The target is molbindin, a bacterial molybdate/tungstate-binding protein: MNISARNLLSGKVTTVRKGAINSEVELSLDGGETIAAVITNASLEEMGIKEGMEAFALVKAPLVIIAKGNTGLKFSARNVLQGTVKKIAQGSVNAEISIQLQGSGIITSIITKGSVAAMALQEGDQVSAIFKASSVILAVKA

The starting nanobody, numbered sequentially along the chain like the target: QVQLQESGGGLVQAGGSLRLSCAASGSDVSNDVMGWYRQAPGKQREFVAISFRGGSRYAGSVKGRFTISRDNAKNTVYLQMNSLEPEDTAVYYCNVRKDYQLYWGQGTQVTVSA

Structure prediction before any mutation:
């Protein structure tokens, strides 16, 4: 696809929870991972989103937080996805971290080189990718 | 609170079939996402299948061989496993996502001999 987003994940809509103004939509990826997105009711209606539909989740890489090991914390972010560090691409200031999910999905995060060092982050590490449901853009085929 | 009880595991020869059941109690789960996962010794738990309103989804490794289905009157989800391979040997777990929480069963052992 001709989209610049680092994270474009294909899934099926499994749940739609309509609220007063916003709706939560959950997608299932091919590895059984769940991504939650919060969109306006207007967008839900205009896009015709309903359970069983194919959809894409778009997330900017800098909005993806990486956690290594047991943090002892509960997160208000609805998306906490387990994966394995596949690649660490070091830039001048930042590093691009590719995280292999259990299925075919790959989540990319951008964090500082300082964070990579402080976490002792290495390829093969088991990590969580953490991002807010409100940071997910949903797309459907036109 | 939801409690899940898997059953139907056992020993089967390669090429054989098994049907797993997962009975839910404590709450009606008819409108909830339910799934099957498995964990082989020394490996991480992996996705097998989910059932939801509007359809189902399968892991690539089981697509075409396994079928997830529901009986909402019995508050139960099933996994029909055909053409079993030794690589399907694992403890199979049922789960349900209900009210933003994930509930797991205790698991049932499936062993596929060559």
């Amino acid at each position: 696809m001709n989209i610049s987003a680092r994270n474009l994940l294909s899934g099926k809509v499994t749940t739609v929870r309509k609220g007063a103004i916003n709706s939560e939509v959950e997608l299932s990826l091919d590895g059984g991972e769940t991504i939650a997105a919060v969109i306006t009711n207007a967008s839900l209606e205009e896009m015709g989103i309903k359970e069983g539909m194919e959809a894409f989740a778009l997330v900017k890489a800098p909005l993806v937080i990486i956690a290594k090991g047991n943090t002892g914390l509960k997160f208000s972010a609805r998306n906490v996805l387990q994966g394995t560090v596949k690649k660490i691409a070091q830039g001048s200031v930042n590093a691009e971290i590719s995280i292999q999910l259990q299925g075919s999905g790959i989540i990319t995060s951008i964090i500082t080189k300082g964070s990579v060092a402080a976490m002792a982050l290495q390829e093969g590490d088991q990590v969580s990718a953490i991002f807010k449901a409100s940071s997910v853009i949903l797309a459907v085929k036109a | 609170q939801v409690q899940l009880q898997e059953s139907g595991g056992g020993l089967v020869q390669a090429g054989g079939s098994l049907r797993l059941s997962c009975a839910a109690s404590g709450s009606d789960v008819s409108n909830d996402v339910m799934g099957w996962y498995r964990q082989a010794p020394g490996k991480q738990r992996e996705f097998v299948a989910i059932s939801f309103r509007g359809g189902s989804r399968y892991a690539g490794s089981v697509k075409g061989r396994f079928t997830i289905s529901r009986d909402n009157a019995k508050n139960t989800v099933y996994l029909q496993m055909n053409s079993l391979e030794p690589e399907d040997t694992a403890v199979y777990y049922c789960n349900v996502r209900k009210d933003y929480q994930l509930y797991w069963g205790q698991g049932t052992q499936v062993t596929v001999s060559a």

All structures and binding effects here are computed, and only experiments could confirm them.

## Mutant 1

What happens when the nanobody's CDR2 loop takes Ile50Val, Phe52Leu and Tyr58Arg?

Prediction: The mutant is much less likely to bind, by the model, and has no reliable docked position. Phe52 had rested against target Lys12 and Thr14, while Ile50 made only glancing contact and Tyr58 nothing steady. Losing the aromatic ring at 52 is a plausible cause, though it is not isolated.

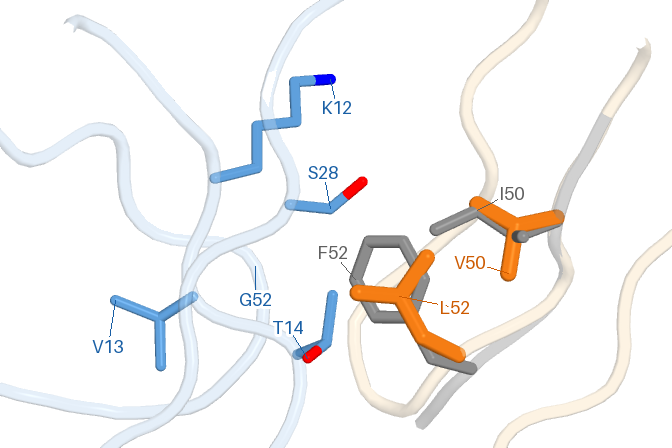
Phe52Leu and Ile50Val, overlaid on the earlier pose near target Lys12, Thr14 and Ser28, with old side chains gray, new ones orange and target residues blue. In every panel, a dashed line is a polar contact in that particular model; only those that persist from model to model count as bonds in the text.

## Mutant 2

How do Ser56Pro and Ala59Ser, also in CDR2, fare?

Prediction: The pair is harmful in the model. Light touches on target Lys12 and Asp30 disappear, and contacts gained elsewhere do not compensate. Proline restricts the backbone and may distort the loop.

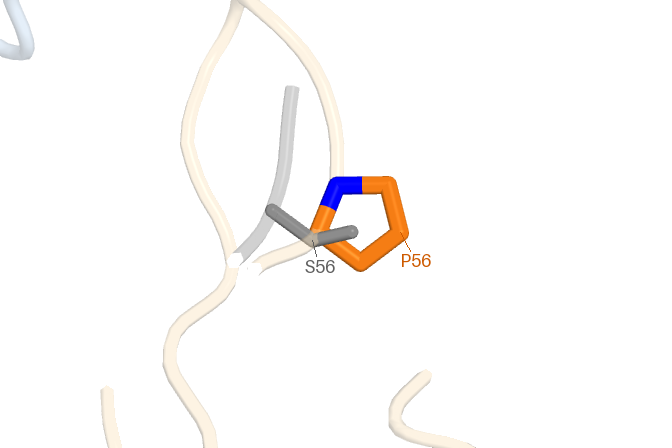
Ser56Pro, with no target residue near enough to draw.

## Mutant 3

What does Gly54Leu do in CDR2?

Prediction: Binding becomes less likely, by the model. Glycine only grazed target Glu51 and Gly52, whereas leucine packs against Glu51. Contact increases here and elsewhere, so the contacts do not explain the decline.

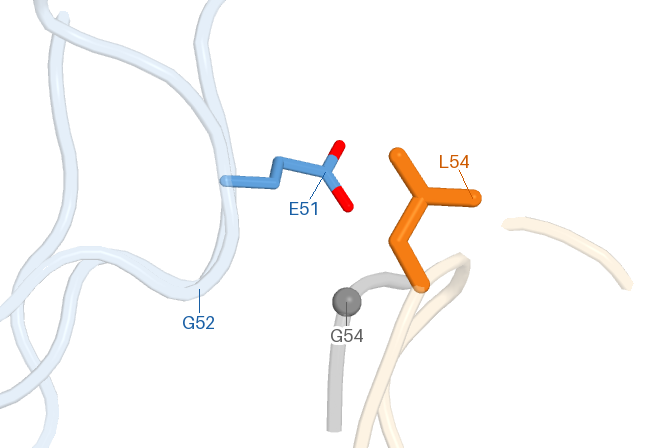
Gly54Leu beside target Glu51 and Gly52.

## Mutant 4

How does the target respond to Tyr100Asp in CDR3?

Prediction: This mutation is expected to be harmful. Tyrosine lay against target Arg17 and Arg78. Aspartate forms salt bridges with both but also sits near target Glu24 and Glu26, where repulsion may outweigh the attraction.

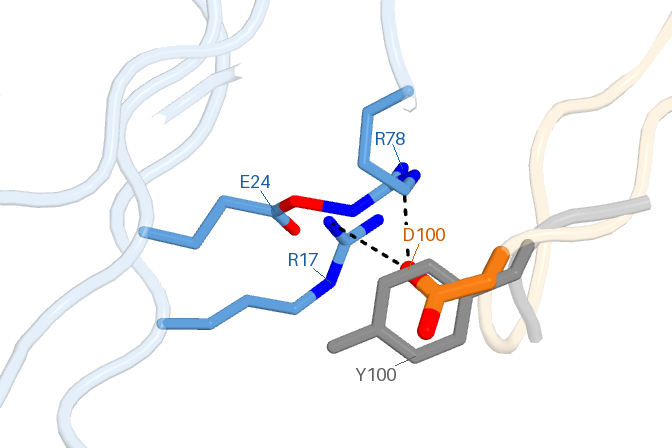
Tyr100Asp among target Arg17, Glu24 and Arg78.

## Mutant 5

What about Arg57Lys with Tyr58Glu in CDR2?

Prediction: The model rates this mutant less likely to bind. Arg57 hydrogen-bonded to the backbone of target Ser28 and packed along Ser28, Leu29 and Asp30. Lysine bonds to the Ser28 and Leu29 backbone but loses the packing. Position 58 stays out of steady contact, though its new charge could also matter.

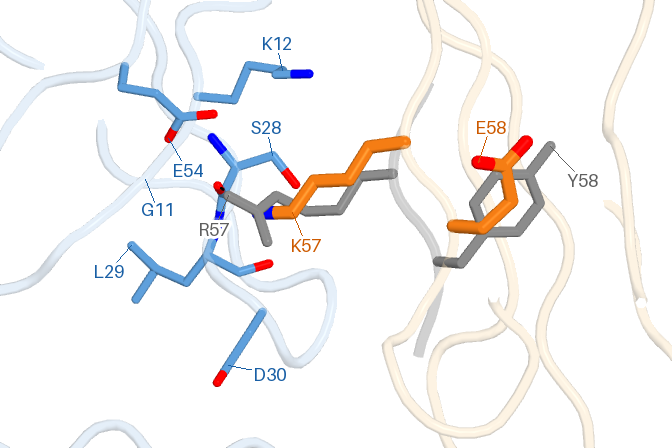
Arg57Lys and Tyr58Glu near target Ser28, Leu29 and Asp30.

## Mutant 6

What does Gly54Arg bring to CDR2?

Prediction: It is harmful, according to the model. Arginine packs against target Glu51 without forming a salt bridge. Since leucine also fared worse, the loop may need glycine's small size or backbone freedom.

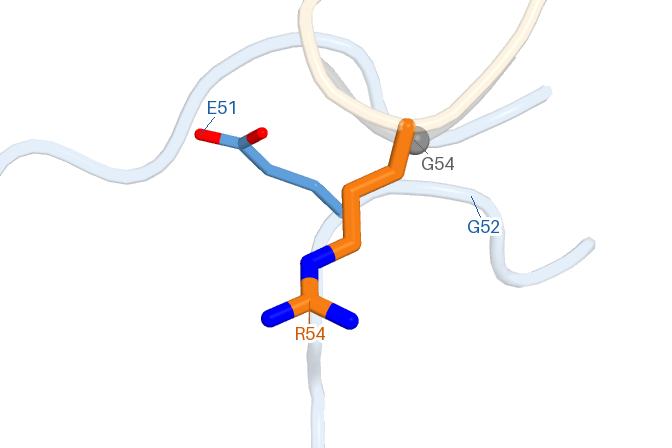
Gly54Arg beside target Glu51 and Gly52.

## Mutant 7

How does Val33Thr in CDR1 combine with Phe52Ile and Ser56Asp in CDR2?

Prediction: Together they are predicted to be very harmful, leaving no dependable pose. Val33 and Ser56 had only brushed the target. Isoleucine may be a poor substitute for Phe52's flat ring against target Lys12 and Thr14, but any of the three could contribute.

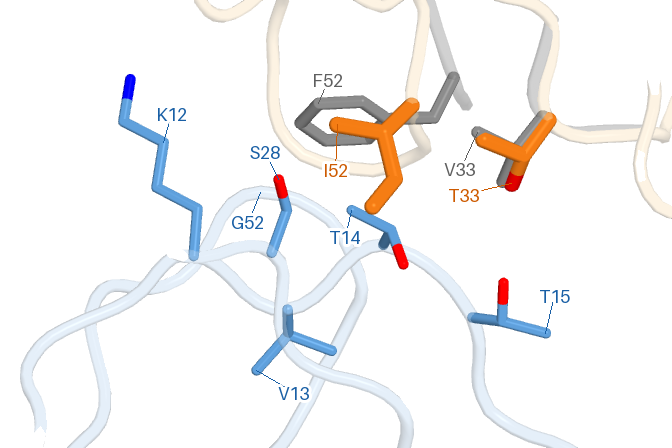
Phe52Ile and Val33Thr, overlaid on the earlier pose near target Lys12, Thr14 and Thr15.

## Mutant 8

What follows from Phe52Pro in CDR2 plus Tyr100Arg in CDR3?

Prediction: The modelled chance of binding falls sharply, and no convincing complex emerges. Proline removes the ring that met target Lys12 and Thr14, while arginine would bring positive charge toward target Arg17 and Arg78. Either could be responsible.

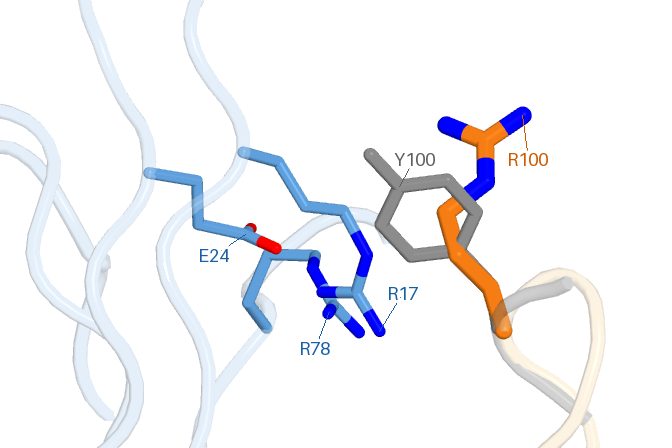
Tyr100Arg, overlaid on the earlier pose near target Arg17, Glu24 and Arg78.

## Mutant 9

How do Ser56Tyr in CDR2 and Arg97Asp in CDR3 play out?

Prediction: This mutant is far less likely to bind, by the model, which cannot place it reliably. Ser56 had skimmed target Lys12, and Arg97 target Arg17, Glu26 and Thr34. Aspartate might repel Glu26, or tyrosine might crowd CDR2.

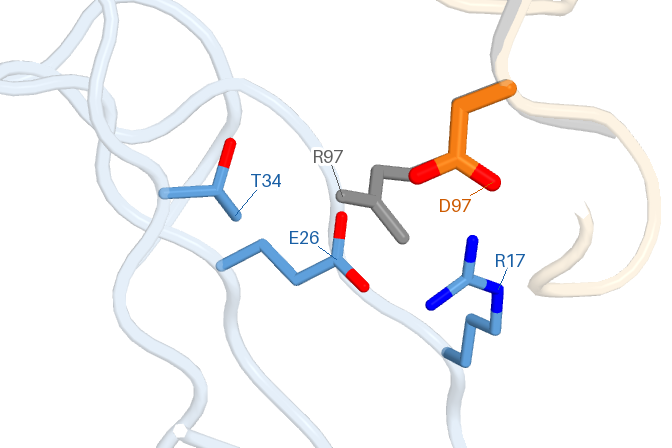
Arg97Asp, overlaid on the earlier pose near target Arg17, Glu26 and Thr34.

## Mutant 10

What does Arg57Gln do in CDR2?

Prediction: The mutation is helpful in the model, and this mutant becomes the current lead. Glutamine gives up arginine's packing on target Leu29 and Asp30 but still packs on Ser28, and it hydrogen-bonds to Ser28 and the Leu29 backbone. Its neutral amide can both donate and accept hydrogen bonds, which may suit this polar strand edge.

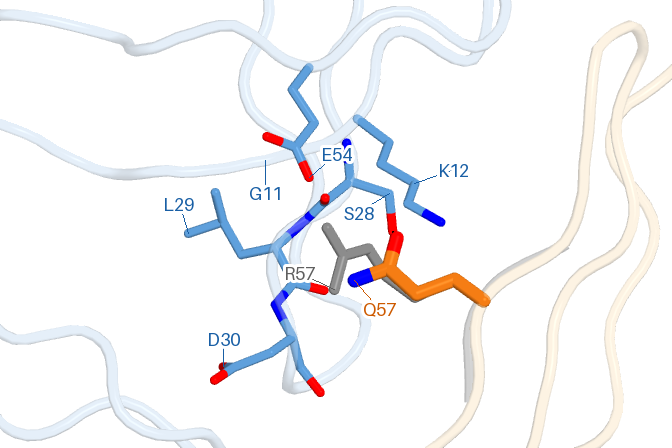
Arg57Gln near target Ser28, Leu29 and Asp30.

## Mutant 11

With Gln57 in place, how do Val33Ala, Phe52Tyr and Tyr100Leu fare across the three CDRs?

Prediction: They are expected to be severely harmful, with no trustworthy pose. In the current lead, Val33 and Phe52 both pack on target Thr14, and Tyr100 hydrogen-bonds to target Glu24. Alanine offers less surface, tyrosine adds a hydroxyl to accommodate, and leucine's side chain cannot hydrogen-bond. These effects cannot be separated.

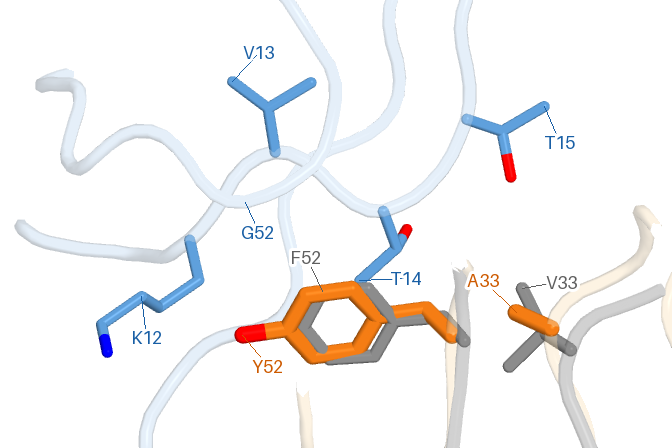
Phe52Tyr and Val33Ala near target Lys12, Thr14 and Thr15.

## Mutant 12

What is the effect of Val33Phe alone in CDR1?

Prediction: Binding is much less likely, by the model, and the docked position becomes uncertain. Valine sat against target Thr14, and a phenyl ring is probably too bulky for that space.

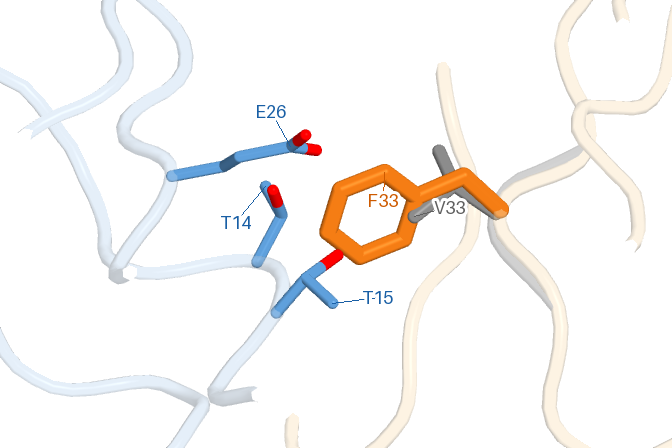
Val33Phe, overlaid on the earlier pose near target Thr14, Thr15 and Glu26.

## Mutant 13

What happens with Phe52Leu and Arg53Lys in CDR2, plus Arg97Tyr in CDR3?

Prediction: The model finds the combination very harmful and settles on no clear complex. Besides Phe52's packing, it puts at risk the current lead's salt bridges from Arg53 to target Glu51 and from Arg97 to target Glu26. Lysine keeps its charge, so the other mutations seem likelier causes.

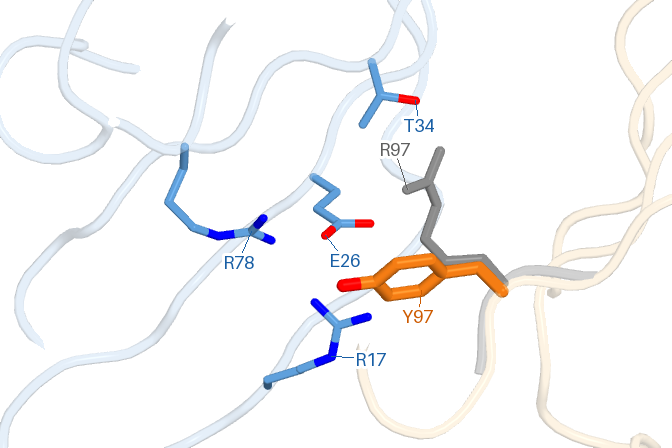
Arg97Tyr, overlaid on the earlier pose near target Arg17, Glu26 and Thr34.

## Mutant 14

How does Ser56Asn affect CDR2?

Prediction: It is about neutral in the model and is not carried forward. The backbone hydrogen bond from position 56 to target Lys12 fades to a light touch, and Phe52 and Gln57 lose some packing. Those particular contacts appear dispensable here.

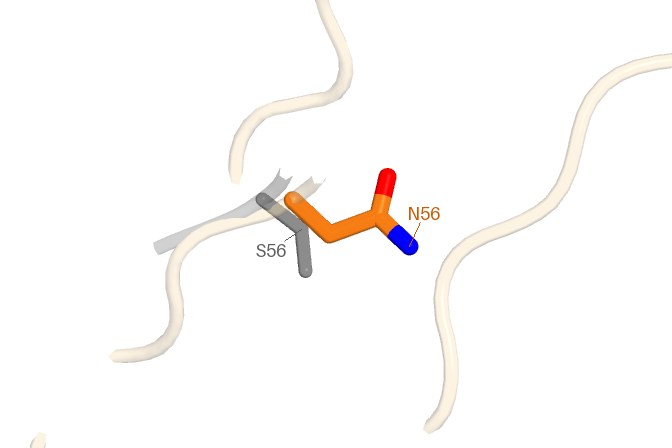
Ser56Asn, with no target residue close enough to show.

## Mutant 15

What do Ile50Lys and Arg53Lys in CDR2 do alongside Asp99Asn in CDR3?

Prediction: This mutant is more likely to bind, by the model, and takes over as the current lead. Ile50 hardly reached the target, but Lys50 hydrogen-bonds to target Ser28, Thr34 and the Gly32 backbone. Lys53 still packs on target Glu51, without the salt bridge, and position 99 makes no steady contact either way. Arg97 now lies near the like charges of target Arg17 and Arg78. Lys50's long polar reach may explain the gain, but it was not tested alone.

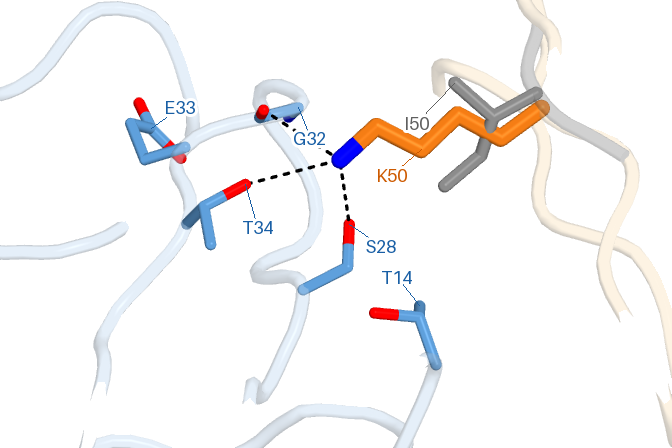
Ile50Lys near target Ser28, Gly32 and Thr34.

## Mutant 16

How do Tyr100Ser and Leu102Asn work out in CDR3?

Prediction: The pair is predicted to be helpful and joins the current lead. Tyrosine packed on target Arg17 and Arg78 and bonded to Glu24, whereas serine hydrogen-bonds to all three. An uncharged hydroxyl may serve this mixed-charge patch without the repulsion aspartate met. Nanobody Arg97 also packs on target Glu26 and no longer crowds Arg17. Position 102 has no steady contact before or after, but could contribute indirectly.

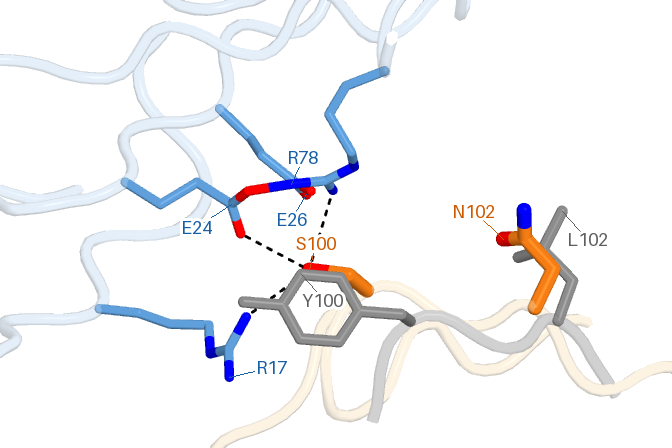
Tyr100Ser and Leu102Asn, with target Arg17, Glu24, Glu26 and Arg78.

## What the predictions favor

The best design carries Ile50Lys, Arg53Lys, Arg57Gln, Asp99Asn, Tyr100Ser and Leu102Asn. By the model, it has a confident interface and is far more likely to bind than the starting nanobody.

Its sequence is: QVQLQESGGGLVQAGGSLRLSCAASGSDVSNDVMGWYRQAPGKQREFVAKSFKGGSQYAGSVKGRFTISRDNAKNTVYLQMNSLEPEDTAVYYCNVRKNSQNYWGQGTQVTVSA

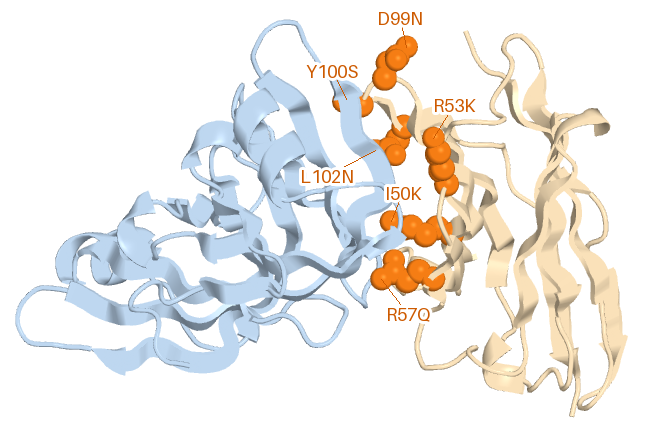
The final complex, with the target pale blue, the nanobody pale orange and the mutated side chains as orange spheres.

The predictions favor hydrogen-bonding side chains at nanobody positions 50, 57 and 100: lysine and glutamine around target Ser28, and serine among target Arg17, Glu24 and Arg78. Only Gln57's benefit was isolated. They also favor keeping compact Val33 and aromatic Phe52 against target Thr14, and positive residues at 53 and 97 facing target Glu51 and Glu26. Framework Arg45 and Phe47 complete the interface, meeting target Gln102 and, for Phe47, Gly31 and Gly32.

Avoid bulk at 33 or 54 and negative charge at 100. Be wary of replacing Phe52 or Arg97 too: every mutant that did so lost its predicted pose, although each carried other mutations.